# Designing a minibinder against a Gemella pentapeptide repeat protein

The starting design was a helical minibinder of 94 residues, modelled against a pentapeptide repeat-containing protein from an unclassified Gemella, possibly just one domain of it.

Target: MSQTELNEMIEKHRLWLNNEVGGVRLNLSGAYLSDADLRYANLSDANLSDANLRYANLRNADLNYANLRYVKAIAFIEYMAKDYDEKH

Starting design: MKKKIIELVVKGAKALDENPKNVKEAAEIIYEIAKLYKELGDEKMYKELAKRAKYILKKLEEKPDEDERSEDFENALFSQALAMLIKAMNGVNN

Folding the sequences together gives this model.
Amino acid sequence: MSQTELNEMIEKHRLWLNNEVGGVRLNLSGAYLSDADLRYANLSDANLSDANLRYANLRNADLNYANLRYVKAIAFIEYMAKDYDEKH
Amino acid sequence: MKKKIIELVVKGAKALDENPKNVKEAAEIIYEIAKLYKELGDEKMYKELAKRAKYILKKLEEKPDEDERSEDFENALFSQALAMLIKAMNGVNN
């Protein structure tokens, strides 16, 4: 999945969250999202179960009530921690 | 203090990766992180993390036998714990 396609899906999800025409709930279950740019994305209530988020950039993303079942937490948490150390 | 928050977020993430049922340990870690944010003066982060951690622990106490927990029950609590660890890590990077 390209970043452009991902951004389009995230926009449709935003419409869905706001109950707007053309809205589609984001379903990225099992998706390969390694290195994806998800900064500031509103991913609340999205289905991200079993997604590969290794090295994804989740800075300021909203994941409240998202389905994260089977997501490997350390793979992207260590990436975010390393980014902090490099800036400070 | 921010480095301690990072260490705790990493510890919570490792616990969940080792066994997705380590939600109790993750929630306890999230509560410790919340207290550190309170010491930093971030009352909004404190309240949100503390409320979520307490909710997770309460739900686990309501079903103390792990073998009787449904898949949906475990998914919901795992997802909430991981989302709070991500939120806590984002707060450090502000």
């Amino acid at each position: 999945m390209s970043q452009t396609e991902l951004n389009e899906m995230i926009e449709k999800h935003r419409l869905w969250l706001n109950n707007e025409v053309g809205g589609v709930r984001l379903n990225l279950s099992g998706a390969y999202l390694s290195d994806a740019d998800l900064r500031y994305a509103n991913l609340s209530d999205a289905n991200l179960s079993d997604a590969n988020l290794r090295y994804a950039n989740l800075r300021n993303a909203d994941l409240n009530y998202a389905n994260l079942r089977y997501v490997k937490a350390i793979a992207f948490i260590e990436y975010m921690a390393k980014d902090y150390d490099e800036k400070h | 203090m921010k480095k301690k928050i990072i260490e705790l977020v990493v510890k919570g993430a490792k616990a969940l990766d080792e066994n997705p049922k380590n939600v109790k340990e993750a929630a306890e870690i999230i509560y410790e992180i919340a207290k550190l944010y309170k010491e930093l003066g971030d009352e909004k982060m404190y309240k949100e993390l503390a409320k979520r951690a307490k909710y997770i622990l309460k739900k686990l106490e309501e079903k103390p036998d792990e073998d009787e927990r449904s898949e949906d029950f475990e998914n919901a609590l795992f997802s909430q714990a991981l989302a709070m660890l991500i939120k806590a890590m984002n707060g450090v990077n502000n």

The binder sat on the target mainly through helices 1 and 4. On helix 1, I6, V9, A13 and K14 lay against the target's helical stretch from A73 to Y84, and D17 hydrogen-bonded to the backbone of target A73 and I74. Helix 4 ran across the target's loops, from a salt bridge between binder E71 and target R69 to hydrogen bonds from binder N90 and N93 around target R59. In between, binder F78, L82, I86 and M89 covered a hydrophobic surface including target L63, L68, F76 and M80. From helix 3, R52 reached target Y65.

All structures and effects described here were computed, not measured in experiments. Each round mutated the incumbent, the best design up to that point.

1. D17W+N94L was predicted to be deleterious and was dropped. The mutant could not be placed reliably on the target. D17 had hydrogen-bonded to the backbone of target A73 and I74, at the start of a helix, where exposed amides suit a carboxylate. Tryptophan cannot accept such bonds, and N94 had only grazed target R59 and N60, so D17W was the likelier cause, though it was not tested alone.

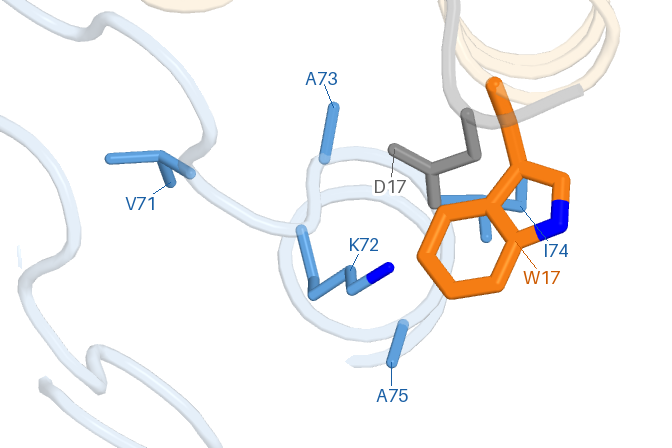
D17W beside target K72, A73 and I74, with the old side chain in gray, the new one in orange and target residues in blue. The close-ups each come from a single predicted structure, whose polar contacts are dashed; the text counts only contacts that most of the models share.

2. N75D was computed to be unfavorable, so the starting design stayed. N75, on helix 4, had rested against target R69, and an acid might have seemed a natural partner for that arginine. Yet no dependable binding mode emerged, leaving no new contacts to explain the result.

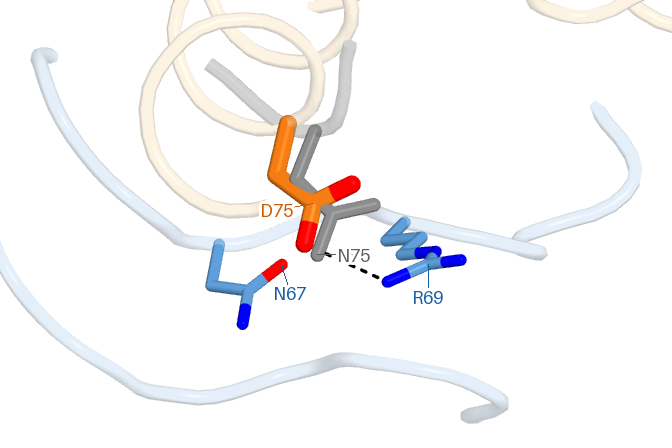
N75D with target N67 and R69.

3. With N75H+N90K, predicted affinity was lower, and the pair was discarded. The model again failed to settle on a complex. Histidine added bulk beside target R69, while lysine replaced an amide bonded to the backbone of target L58 and N60 and brought positive charge near target R59. Either could have been responsible.

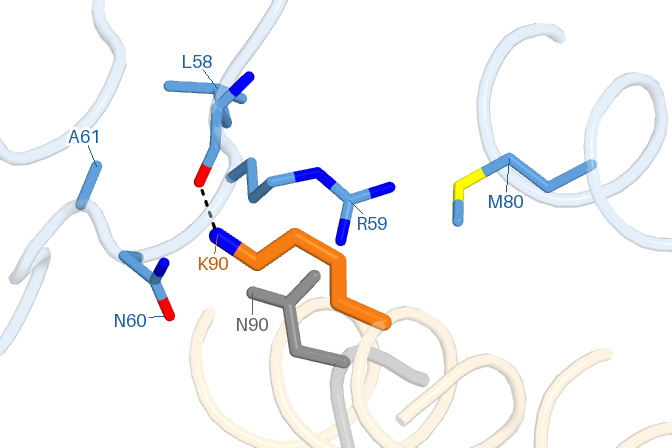
N90K with target L58, R59 and N60.

4. I86H was predicted to be beneficial and became the incumbent. The isoleucine on helix 4 had touched target L63 and F76. Histidine kept both, reached A61 and M80, and hydrogen-bonded to the L58 backbone, while binder N90 gave up its own bond to L58 and N93 drew away from target Y84. The site appeared to suit a ring that could lie against hydrophobic side chains and also offer a polar nitrogen to the loop.

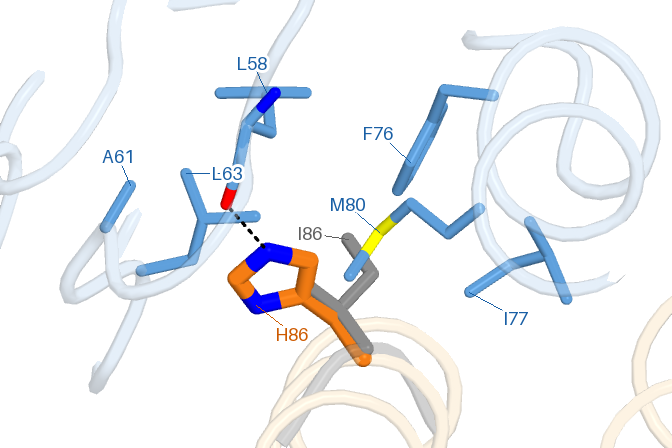
I86H among target L58, A61, L63, F76 and M80.

5. M84Q came out neutral in the prediction and was not kept. Both side chains on helix 4 only brushed target N64, so the change in polarity presumably had little to act on.

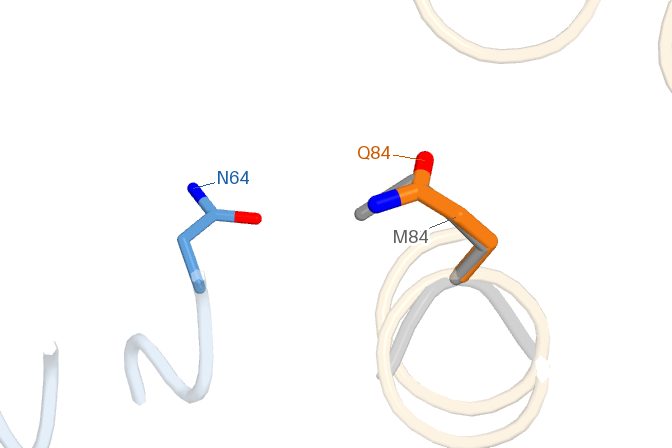
M84Q near target N64.

6. Predicted affinity was essentially unchanged by N94H, and the incumbent stood. The binder's last residue went from a glancing contact with target N60 to no consistent contact, suggesting that it contributed little.

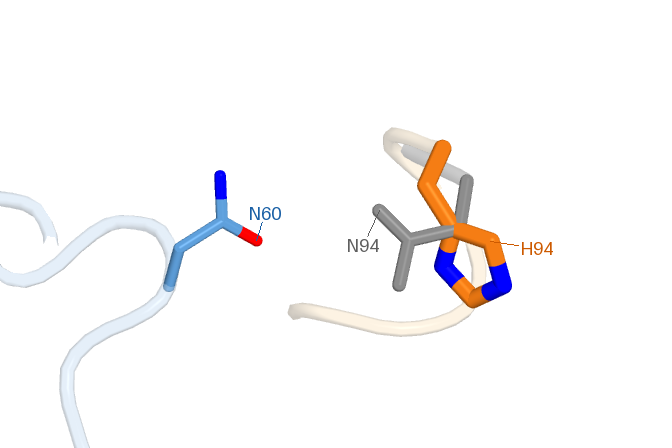
N94H near target N60.

7. R52M was likewise computed to be neutral and was set aside. Methionine lost the hydrogen bond to target Y65 but still lay against it, and binder Q80 joined the contact. Either the bond was worth little or the added packing made up for it.

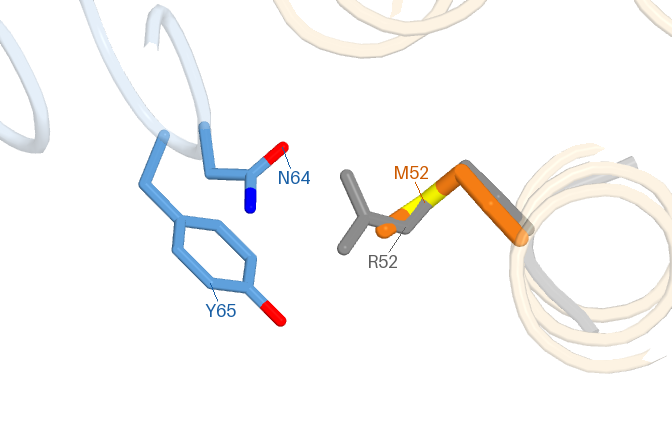
R52M with target N64 and Y65.

8. N93Q was expected neither to help nor to hurt and was not adopted. N93, at the end of helix 4, by then only skimmed target R59 and Y84. Glutamine hydrogen-bonded through its backbone to R59, bonded to the M80 backbone, and leaned on M80 and Y84, while binder L82 lost target V71. The extra polar contacts brought no net gain, perhaps because they merely replaced bonds to water.

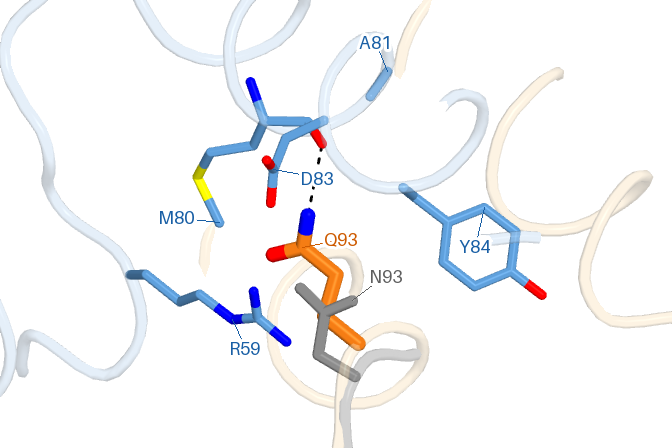
N93Q with target R59, M80 and Y84.

9. N93F was computed to be favorable and was carried forward. In place of asparagine's faint contacts, the ring settled against target R59, M80, D83 and Y84, and binder K2 also met Y84. Since glutamine had reached much the same area without benefit, a broad nonpolar face seemed to matter more here than hydrogen bonds.

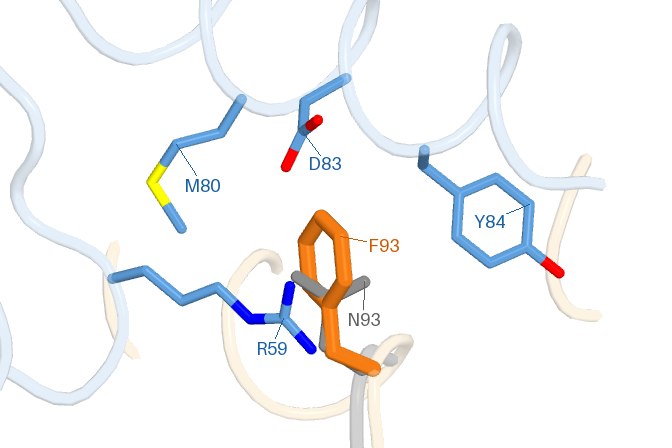
N93F with target R59, M80, D83 and Y84.

10. F78Y+H86I was expected to hurt and was rejected. Tyrosine kept the contacts with target L68 and R69 and added a hydrogen bond to the V71 backbone. Restoring isoleucine gave up the bond to target L58 and the contacts with A61 and M80, although binder N90 recovered L58 and R59. In light of round 4, the reversion was the probable cause, and the tyrosine's own effect remained unknown.

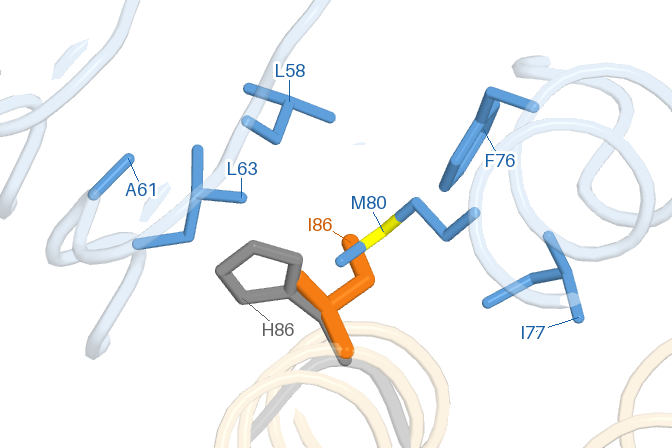
H86I among target L58, A61, L63, F76 and M80.

11. For L82I the prediction was neutral, and leucine was retained. In the middle of helix 4, isoleucine held on to target L68 and A73 but lost V71 and F76, and a salt bridge between binder K3 and target D85 also disappeared. The contacts did not explain why these losses cost so little.

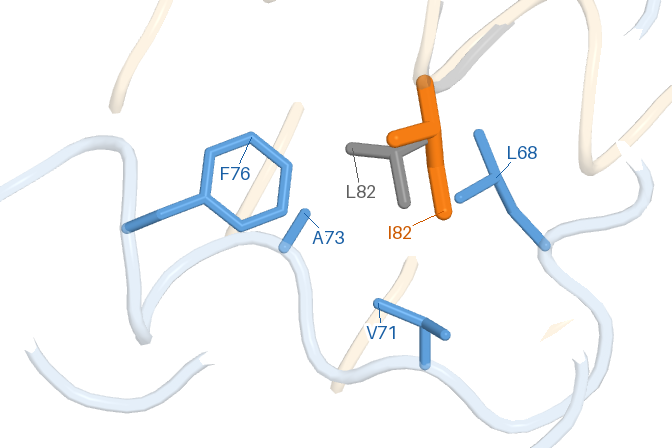
L82I with target L68, V71, A73 and F76.

12. Predicted affinity was higher with N75T, which became the incumbent. Asparagine had been hydrogen-bonding to target N67 and the R69 backbone. Threonine bonded to R69 itself and stayed against it. Together with the aspartate result and, less directly, the histidine one, this suggested a preference for a small, uncharged side chain, though the contacts alone did not account for the gain.

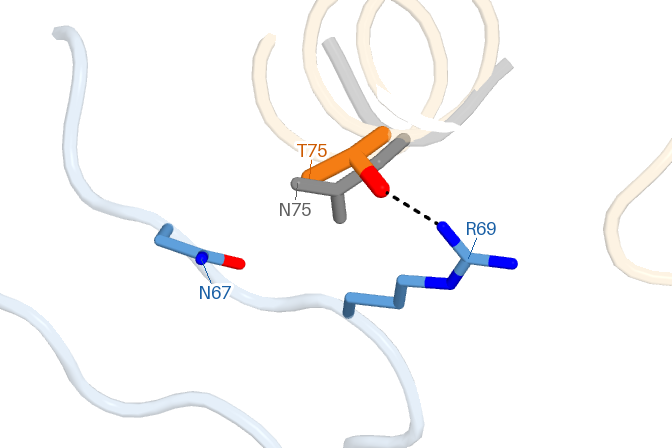
N75T with target N67 and R69.

13. V10L+H86I was predicted to be deleterious and went no further. On helix 1, leucine turned marginal contacts into firmer ones with target I77 and E78, and binder D17 gained a backbone bond to target K72, but binder A13 lost I77 and L82 lost F76. Isoleucine again surrendered target A61 and the L58 bond, which passed to binder N90. The reversion was again the natural suspect, although V10L was not isolated.

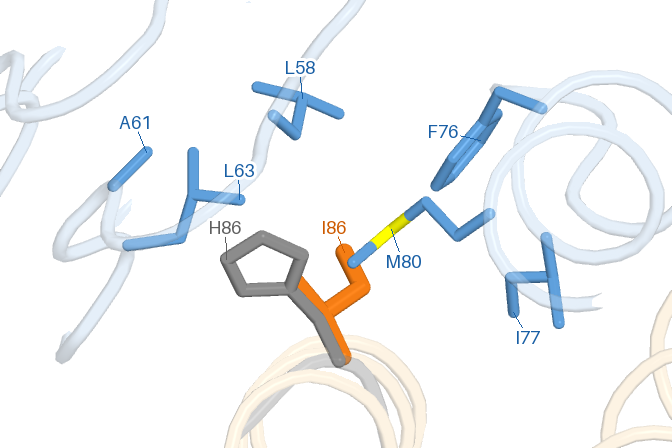
H86I with target L58, A61, L63 and F76.

14. K2M+F93W was computed to be strongly unfavorable and was discarded. Position 2 hardly touched target Y84 with either side chain. Tryptophan kept target R59, D83 and Y84 and reached K87, but left M80. The larger ring may have fitted less deeply, but a contribution from K2M could not be excluded.

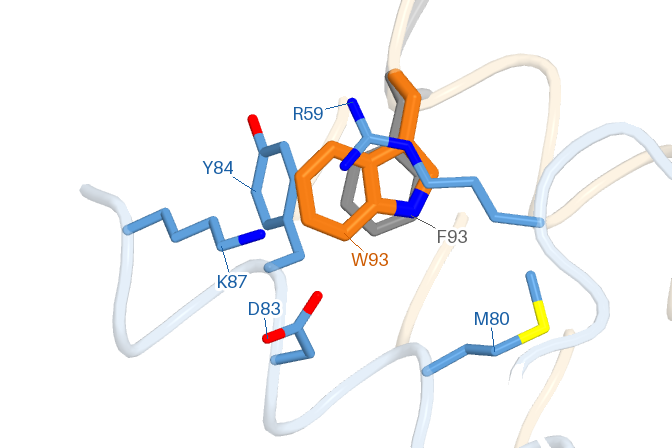
F93W with target R59, M80, D83, Y84 and K87.

15. A13F was expected to hurt badly, and the incumbent remained. Alanine had fitted against target A73, I74 and I77. Phenylalanine traded I74 for F76, while along helix 1, I6 lost target A81, V9 lost I77 and K14 lost I74. The ring probably wedged the binder and target helices apart.

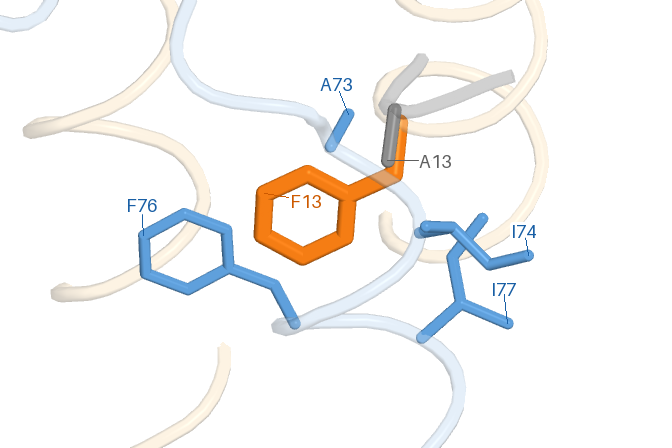
A13F with target A73, I74, F76 and I77.

16. K35E+L85V was predicted to be beneficial, and both mutations were kept. Position 35, on helix 2, had no consistent target contact before or after. On helix 4, valine sat against target I77, which leucine had only grazed. Binder M89 also gained I77 and D17 gained a backbone bond to K72, while I6 lost target A81, A13 lost A73 and E71 lost a backbone bond to R69. The smaller residue may have allowed closer seating around I77, but the charge reversal could also have contributed.

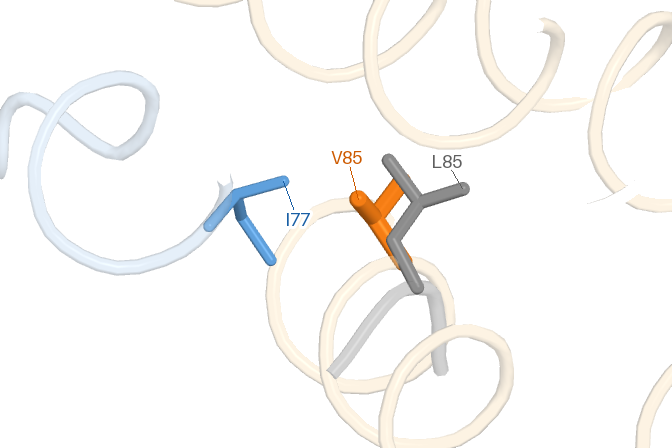
L85V beside target I77.

17. Predicted affinity was far lower for A13F+H86Y, which was rejected. No reliable complex was obtained to compare with alanine's fit against target I74 and I77 or histidine's bond to L58. A13F had already been very unfavorable alone, so the result said little about tyrosine at 86.

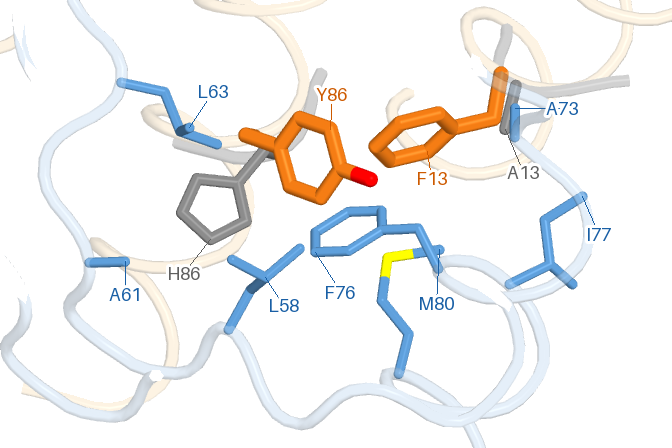
A13F+H86Y with target L58, L63, A73, F76 and I77.

The best design overall was the incumbent from round 16, K35E+N75T+L85V+I86H+N93F. Its modelled interface was confident, and its predicted affinity was far higher than that of the start.

Final design: MKKKIIELVVKGAKALDENPKNVKEAAEIIYEIAELYKELGDEKMYKELAKRAKYILKKLEEKPDEDERSEDFETALFSQALAMVHKAMNGVFN

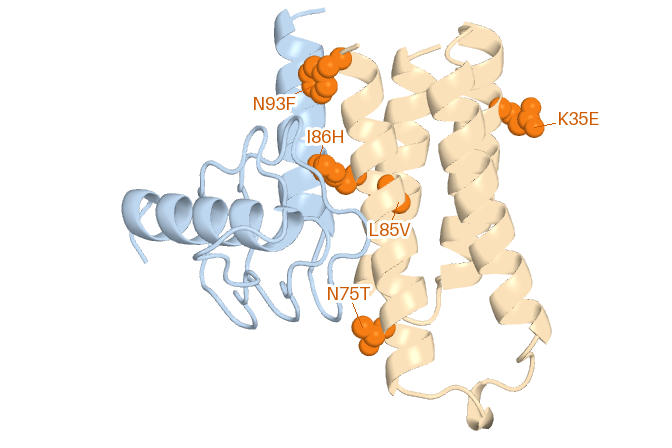
The whole final complex, with the target in pale blue, the binder in pale orange and side chains that differ from the start as orange spheres.

The predictions favored a binder whose helix 4 covered the target's hydrophobic surface, with F78 and L82 at target L68, and V85 and M89 at target I77. The clearest gains came from histidine at binder position 86, combining hydrophobic contact with a bond to the target L58 backbone, phenylalanine at 93 against target M80 and Y84, and threonine at 75 beside target R69. On helix 1, they favored a small residue at 13 and, less certainly, aspartate at 17 for the start of the target helix. The substitutions tried alone at binder positions 52, 82, 84 and 94 made little difference. The choices to avoid were a bulky ring at 13, aspartate at 75 and a return to isoleucine at 86. Tryptophan at 17 or 93 and lysine at 90 were also suspect, though each was tested only alongside another mutation.